# Mutational analysis of a minibinder against dihydrofolate reductase

Dihydrofolate reductase reduces dihydrofolate to tetrahydrofolate. The site examined here combined helices and loops, with hydrophobic side chains set among lysines and arginines. All structures and binding outcomes described were computed rather than measured.

Target sequence: MTTATHPAISMIVARSRNHVIGRDNQMPWKISADLQFFKKVTMGHPVIMGRKTWESIGRPLPGRRNIVVSRNADLQLTGAEVVNSLDAALASLSEFPRVFVIGGEQLFTQAFPKADRLYITEIDIDVEGGDTFFAVPNESEWKEVERTPASEDGVTFSFLTLERK

Starting binder sequence: MERVLSVDLRDNPQAPDIDHADVYLDAEKRQLEVVVTYKNGEEEVFASALSSLEPDYVFNAAIYTLKFVMIMYFGVDLKL

The two are predicted to dock like this:
Amino acid sequence: MTTATHPAISMIVARSRNHVIGRDNQMPWKISADLQFFKKVTMGHPVIMGRKTWESIGRPLPGRRNIVVSRNADLQLTGAEVVNSLDAALASLSEFPRVFVIGGEQLFTQAFPKADRLYITEIDIDVEGGDTFFAVPNESEWKEVERTPASEDGVTFSFLTLERK
Amino acid sequence: MERVLSVDLRDNPQAPDIDHADVYLDAEKRQLEVVVTYKNGEEEVFASALSSLEPDYVFNAAIYTLKFVMIMYFGVDLKL
């Protein structure tokens, strides 16, 4: 009988009604409540991101170990640990009970088969010209365990928590 | 660099040491710079990459980036 050798994996993402998570490496919405939620949920946990997500943030997120996945093994980023794969990131984090994959699209695709929890902010807008997406999880495999509706500045949205069945 | 946005924080109780924050477009580097200026004159700079230089895109990104910086690094929730 084997036990798990890596932390539990959460993914956290905000998406539009038409499932857009990015357009030209930027968030198309300006919701403070989502930023507060992201901070609250991830604080104290390692965060794993791709190079483009790191460049959008520009600095290490405080109170969290920052892991950047990049195929460039010589990359050095002040305040972040650079690894060459998601598996390498997970191996380096074995002492943590849970980690968060925070983007982008390619890393979400790699993490999705391994994740047991999704934090999705579903924003009631349609975004034209999106170039990165996060699809609807299969209901036969994922159970919505929490939904918190909210609004800010005339935009309605919901914080969803899904767990893998 | 072109200043896109400026916010006066002198009377904000969540940010007692901050005088103001500016967001600049550095078109040459294709990035935004948030410059937080403290009441003692010191500055702190936060850079964020941009993928578009279209004016409406830049303005919206500046608002988002300023909110992000203020919430994530200072615990300040701006009403913009």
């Amino acid at each position: 009988m084997t036990t798990a050798t890596h932390p539990a994996i959460s993914m956290i993402v905000a998406r539009s009604r038409n499932h857009v998570i990015g357009r030209d490496n930027q968030m198309p919405w300006k919701i403070s409540a989502d930023l507060q939620f992201f901070k609250k949920v991830t604080m104290g946990h390692p965060v794993i991101m791709g190079r483009k997500t790191w460049e959008s943030i520009g600095r290490p997120l405080p109170g969290r170990r920052n892991i950047v996945v990049s195929r460039n093994a010589d990359l050095q980023l002040t305040g972040a640990e650079v690894v060459n794969s998601l598996d390498a990131a997970l191996a380096s984090l074995s002492e943590f009970p849970r980690v968060f994959v925070i983007g982008g699209e390619q890393l979400f695709t790699q993490a999705f088969p391994k994740a047991d929890r999704l934090y999705i902010t579903e924003i009631d807008i349609d975004v034209e010209g999106g170039d990165t997406f996060f699809a609807v999880p299969n209901e036969s495999e994922w159970k919505e365990v929490e939904r918190t509706p909210a609004s800010e500045d005339g935009v309605t949205f919901s914080f969803l928590t899904l767990e893998r069945k | 660099m072109e200043r896109v946005l400026s916010v006066d924080l002198r009377d904000n109780p969540q940010a007692p040491d901050i005088d103001h924050a500016d967001v600049y477009l550095d078109a040459e580097k294709r990035q935004l710079e948030v410059v937080v200026t403290y009441k003692n004159g010191e500055e702190e700079v936060f850079a964020s990459a941009l993928s578009s230089l279209e004016p409406d895109y830049v303005f919206n990104a500046a608002i988002y980036t300023l909110k992000f910086v203020m919430i994530m690094y200072f615990g300040v929730d701006l009403k913009l």

The 80-residue binder met the site mainly through its first helix and fourth strand, and served as the first lead. Below, target residues are marked as such; all others belong to the binder.

## 1. F46->A/K67->L/D77->H

Strand residue F46 rested against target R59. Helical K67 hydrogen-bonded to target K30 and S32 and paired with target E152, while loop residue D77 also bonded to target S32. Predicted affinity decreased sharply, and no reliable complex emerged. Losing aromatic packing and several polar bonds together may have been too much.

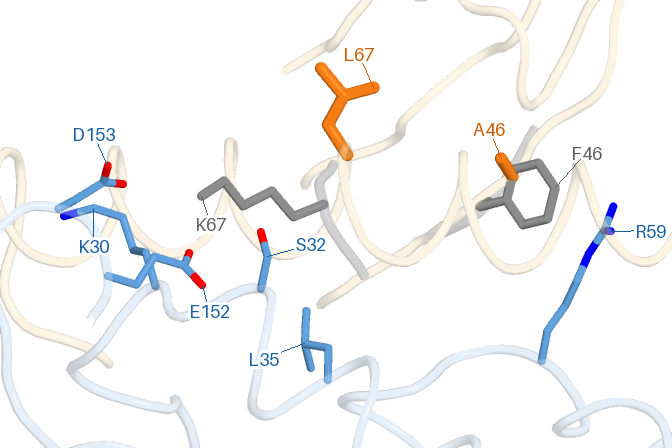
K67->L and F46->A overlaid on the lead's pose near target K30, S32 and R59, with old side chains gray, new ones orange and target residues blue. Dashes in these pictures mark polar contacts in a single prediction; the description keeps to bonds found in a majority of the models.

## 2. L50->E/Y73->F/L78->I

Helical Y73 hydrogen-bonded to the backbone of target R59 and P60; loop residues L50 and L78 grazed target Q26 and S32, respectively. The mutant was predicted to bind worse. F73 packed against target I57 and R59 but lacked the bonding hydroxyl, a plausible cause, although S48, S51 and K67 also lost hydrogen bonds.

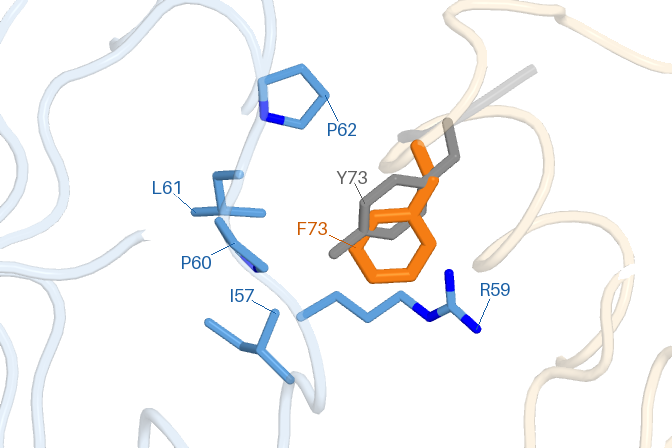
Y73->F beside target I57, R59 and P60.

## 3. Y57->H/Y64->E/I71->V

Along the helix, Y57 touched target Q26, Y64 covered target M27, K30 and L35, and I71 met target S32, L35 and Q36. By the model, this mutant was far less likely to bind, and its placement was uncertain. All three side chains shrank, probably eroding packing.

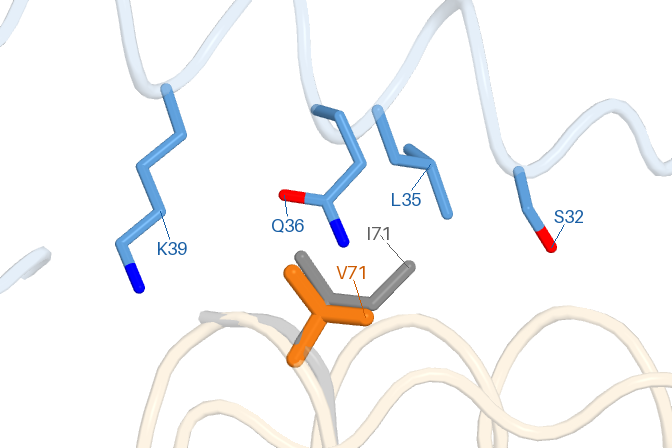
I71->V on the lead's pose, near target L35 and Q36.

## 4. Y64->Q/K67->L/G75->D

Y64 and K67 both engaged target K30, and loop residue G75 lay just within reach of target K39. Predicted affinity was essentially unchanged, so the starting design remained the lead. Q64 hydrogen-bonded to the backbone of target M27 and W29, and D75 formed a salt bridge with target K39, perhaps offsetting the bonds that L67 could not make.

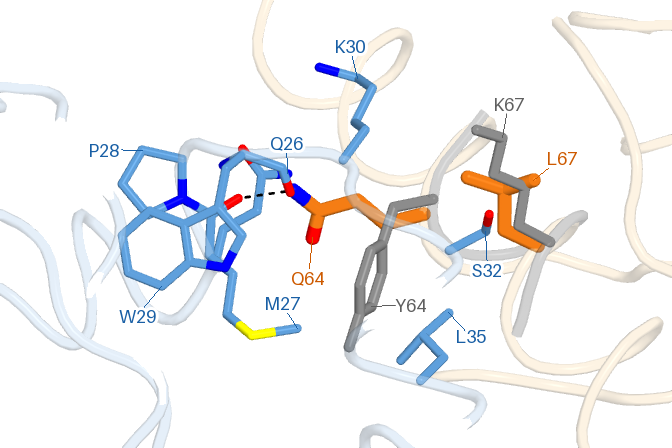
Y64->Q and K67->L near target M27, W29 and K30.

## 5. M72->E

Helical M72 lay against target L35, F38 and K39. The mutation was predicted to boost binding, and the mutant became the current lead. E72 packed against target K39 and L61 and formed a salt bridge with target R64. A carboxylate apparently suited this basic neighbourhood better than methionine.

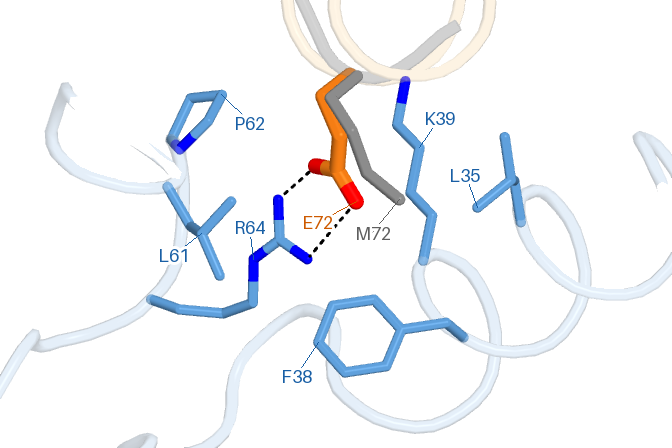
M72->E among target K39, L61 and R64.

## 6. N60->E/F68->V/I71->N

In the current lead's helix, N60 brushed target P28 and K30, F68 contacted target L35, I57 and L61, and I71 packed against target L35 and Q36. The mutant was expected to be a much weaker binder and could not be placed reliably. Small valine and polar asparagine probably covered the hydrophobic patch poorly.

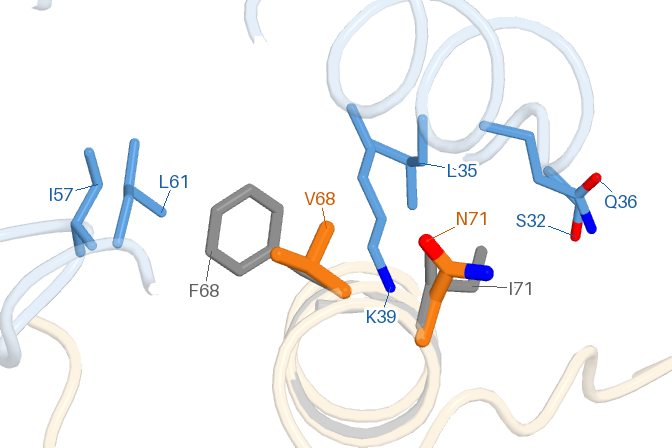
F68->V and I71->N on the lead's pose, near target L35, I57 and L61.

## 7. E44->K/I63->E/Y64->I

Strand residue E44 formed a salt bridge with target R59, while helical I63 and Y64 both leaned on target K30. Predicted affinity fell steeply. K44 lost contact, plausibly repelled by the arginine; I64 no longer reached target L35, and K67 lost its bond to target S32. A new salt bridge from E63 to target K30 evidently did not compensate.

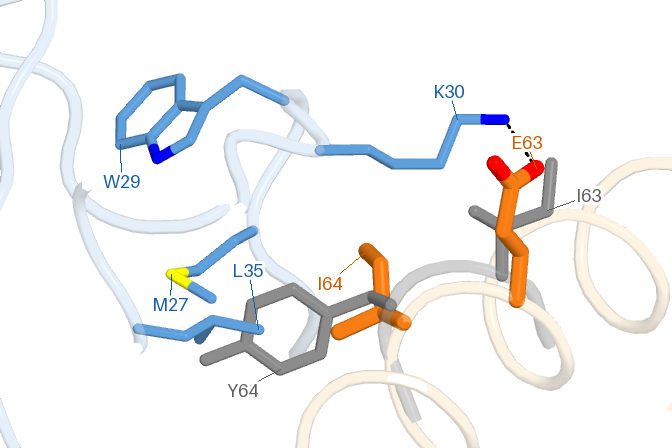
Y64->I and I63->E around target K30.

## 8. I71->Y/E72->F/D77->N

I71 sat against target L35 and Q36, E72 paired with target R64, and D77 skimmed target S32 and Q36. These mutations were predicted to diminish binding greatly, leaving no dependable complex. The salt bridge was no longer possible, and two adjacent aromatic rings may have crowded the interface.

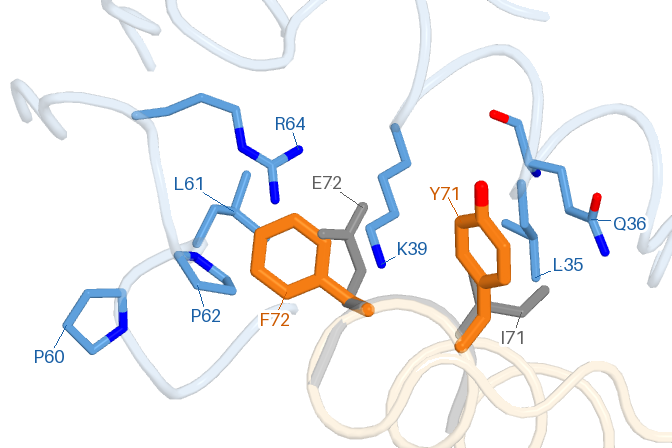
E72->F and I71->Y on the lead's pose, near target L35, K39 and R64.

## 9. A61->T/K67->I/E72->M

Helical A61 lightly contacted target Q26, K67 hydrogen-bonded to target K30 and S32, and E72 bridged to target R64. The mutant was predicted to bind much worse than the current lead. M72 regained its original packing, I67 rested on target S32, and T61 made no lasting contact. Losing the polar bonds at both 67 and 72 probably contributed.

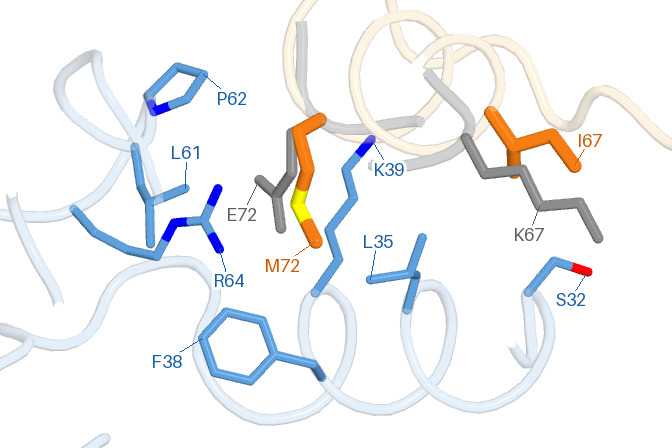
E72->M and K67->I with target S32, L35 and R64.

## 10. E72->R

This mutation reversed the charge beside target K39 and R64. The modelled likelihood of binding dropped drastically, and no credible pose remained. Repulsion between positive charges was the likely reason, consistent with glutamate having outperformed neutral methionine.

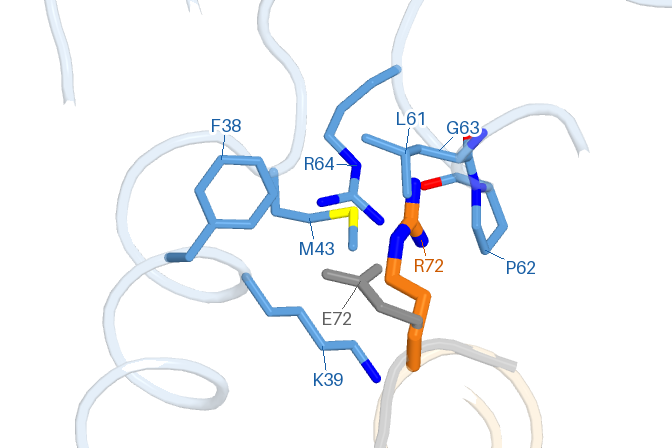
E72->R on the lead's pose, near target K39 and R64.

## 11. Y64->I

Y64 packed against target K30 and L35 in the current lead. With isoleucine, the mutant was expected to bind about equally well, and it was not carried forward. I64 contacted target M27 and K30, while Y57 gained hydrogen bonds to the backbone of target R23 and D24. The ring thus seemed dispensable, pointing to E44->K, I63->E or the combination as the problem in mutant 7.

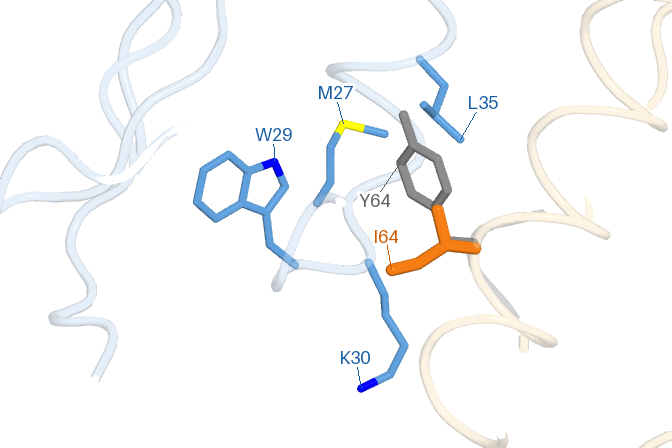
Y64->I near target M27, K30 and L35.

## 12. S48->A/I63->M/Y64->F

Strand residue S48 hydrogen-bonded to the backbone of target S56, and I63 and Y64 flanked target K30. Predicted affinity decreased. M63 kept its contact and F64 packed against target M27 and L35, but A48 could not form the hydrogen bond. Since position 64 had tolerated isoleucine, the missing serine hydroxyl was a reasonable, though unproven, explanation.

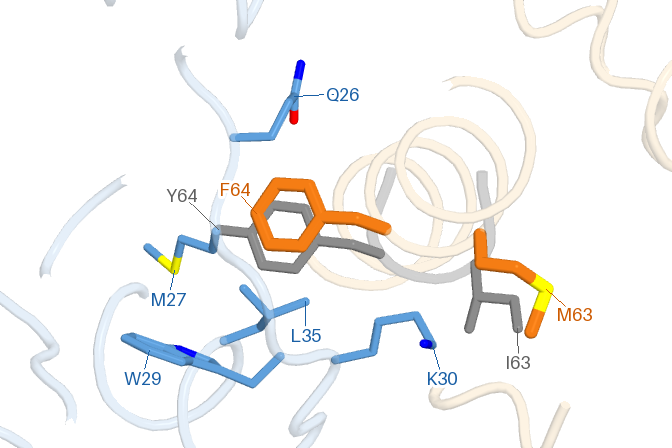
Y64->F and I63->M near target M27, K30 and L35.

## 13. A61->V/F68->Y/Y73->Q

A61 bordered target Q26, F68 occupied the patch of target L35, I57 and L61, and Y73 bonded to target R59 and P60. The model judged this mutant much less likely to bind and found no convincing arrangement. A hydroxyl at 68 may have fitted poorly among hydrocarbons, and glutamine at 73 could not supply the ring's packing.

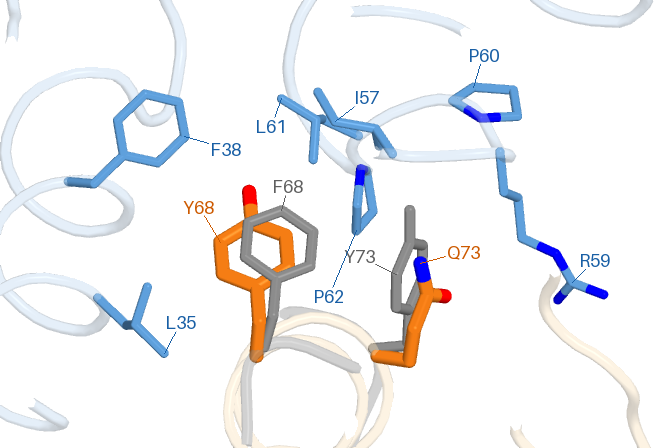
F68->Y and Y73->Q on the lead's pose, near target I57, R59 and L61.

## 14. A49->P/I63->V/Y64->K

Strand residue A49 made backbone hydrogen bonds with target Q26 and E55, while I63 and Y64 packed against target K30. A far weaker binder was expected, with no well-defined pose. Proline lacks an amide hydrogen and may have disrupted the backbone pairing; K64 also brought a positive charge near target K30.

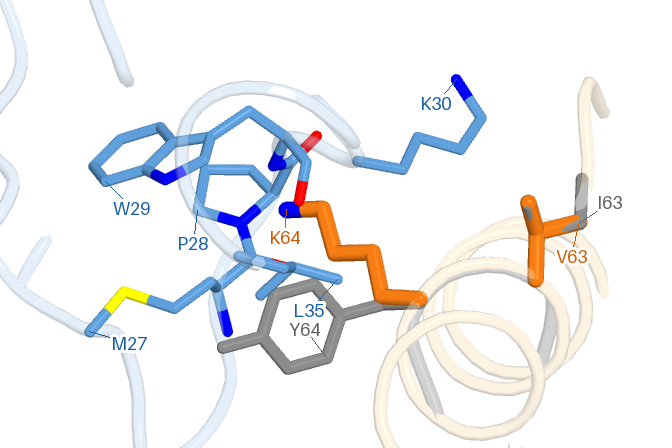
Y64->K and I63->V on the lead's pose, near target K30 and L35.

## 15. N40->S/K67->M/L80->N

K67 hydrogen-bonded to target K30 and S32; in the loops, N40 made no persistent contact and L80 grazed target D153. Predicted affinity increased, making this mutant the current lead. M67 packed against target K30, S32 and L35, and K79 now bonded to the backbone of target K30, while S40 and N80 stayed clear. Flexible methionine may have fitted better than the branched leucine and isoleucine tried earlier, although its contribution was not isolated.

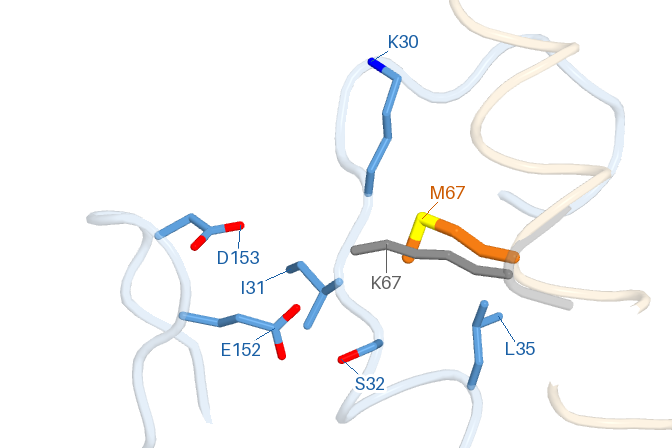
K67->M among target K30, S32 and L35.

## 16. Q31->R/A47->R/F59->K

Strand residue Q31 and helical F59 had no stable target contact, and A47, on the fourth strand, only skirted target E55, I57 and G58. The mutant was predicted to bind better and replaced the current lead. Contacts at all three positions were unchanged and did not explain the gain.

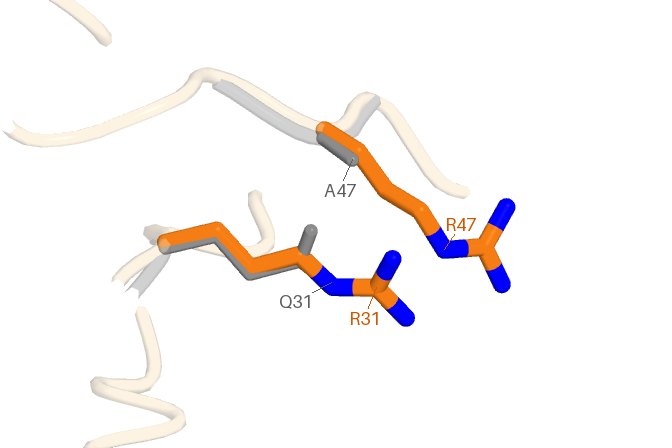
A47->R and Q31->R, with no target residue close enough to be drawn.

## 17. F46->M/N60->Y/E72->G

F46 lay on target R59, N60 hydrogen-bonded to target K30, and E72 paired with target R64. The mutations were predicted to diminish binding severely, and the pose became unreliable. Glycine removed the salt bridge and may have destabilized the helix, though the other two mutations could also have contributed.

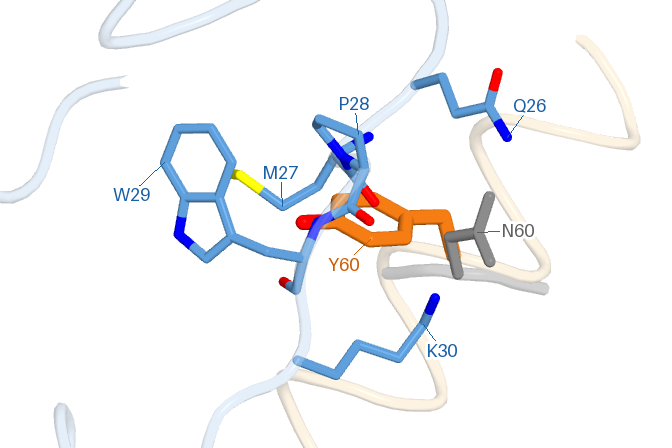
N60->Y on the lead's pose, near target P28 and K30.

## 18. A49->Y

A49 packed against target E55 and paired with its backbone. With tyrosine there, the mutant was predicted to bind far worse, and no trustworthy complex was obtained. The ring was probably too large for so close an approach between backbones.

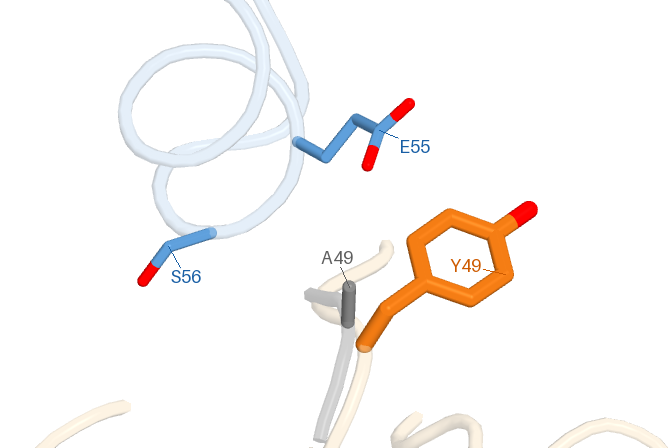
A49->Y on the lead's pose, beside target E55 and S56.

## The final design and the preferences of the site

Mutant 16 was the best design, carrying M72->E, N40->S/K67->M/L80->N and Q31->R/A47->R/F59->K. It was predicted to bind far better than the starting design, through a confidently modelled interface.

Final binder sequence: MERVLSVDLRDNPQAPDIDHADVYLDAEKRRLEVVVTYKSGEEEVFRSALSSLEPDYVKNAAIYTLMFVMIEYFGVDLKN

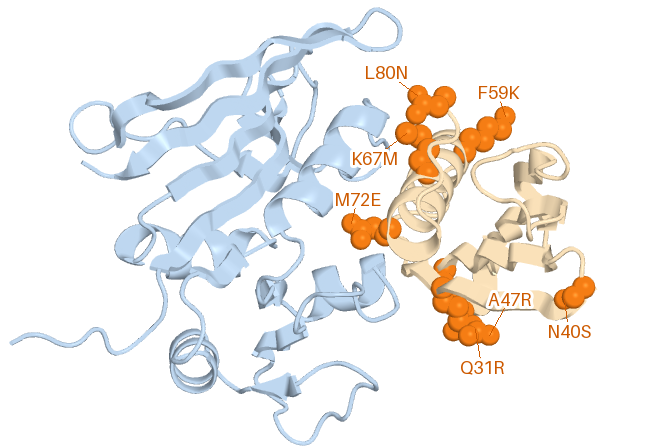
The final complex, with the target pale blue, the binder pale orange and side chains differing from the start as orange spheres.

The predictions favored a hydrophobic helix face, with M67, F68 and I71 around target L35, and an acid at 72 to meet target R64. They also favored Y73 bonded to the backbone of target R59 and P60, E44 and F46 against target R59, S48 bonded to target S56, and a small residue at 49 beside target E55. Position 64 was more permissive, accepting isoleucine or, alongside other mutations, glutamine.

The clearest things to avoid, each tested alone, were a positive charge at 72 and a bulky ring at 49. Evidence from combined mutations also argued, less directly, against reversing the charge at 44, removing the hydroxyls at 48 and 73, and changing the size or polarity of F68 and I71.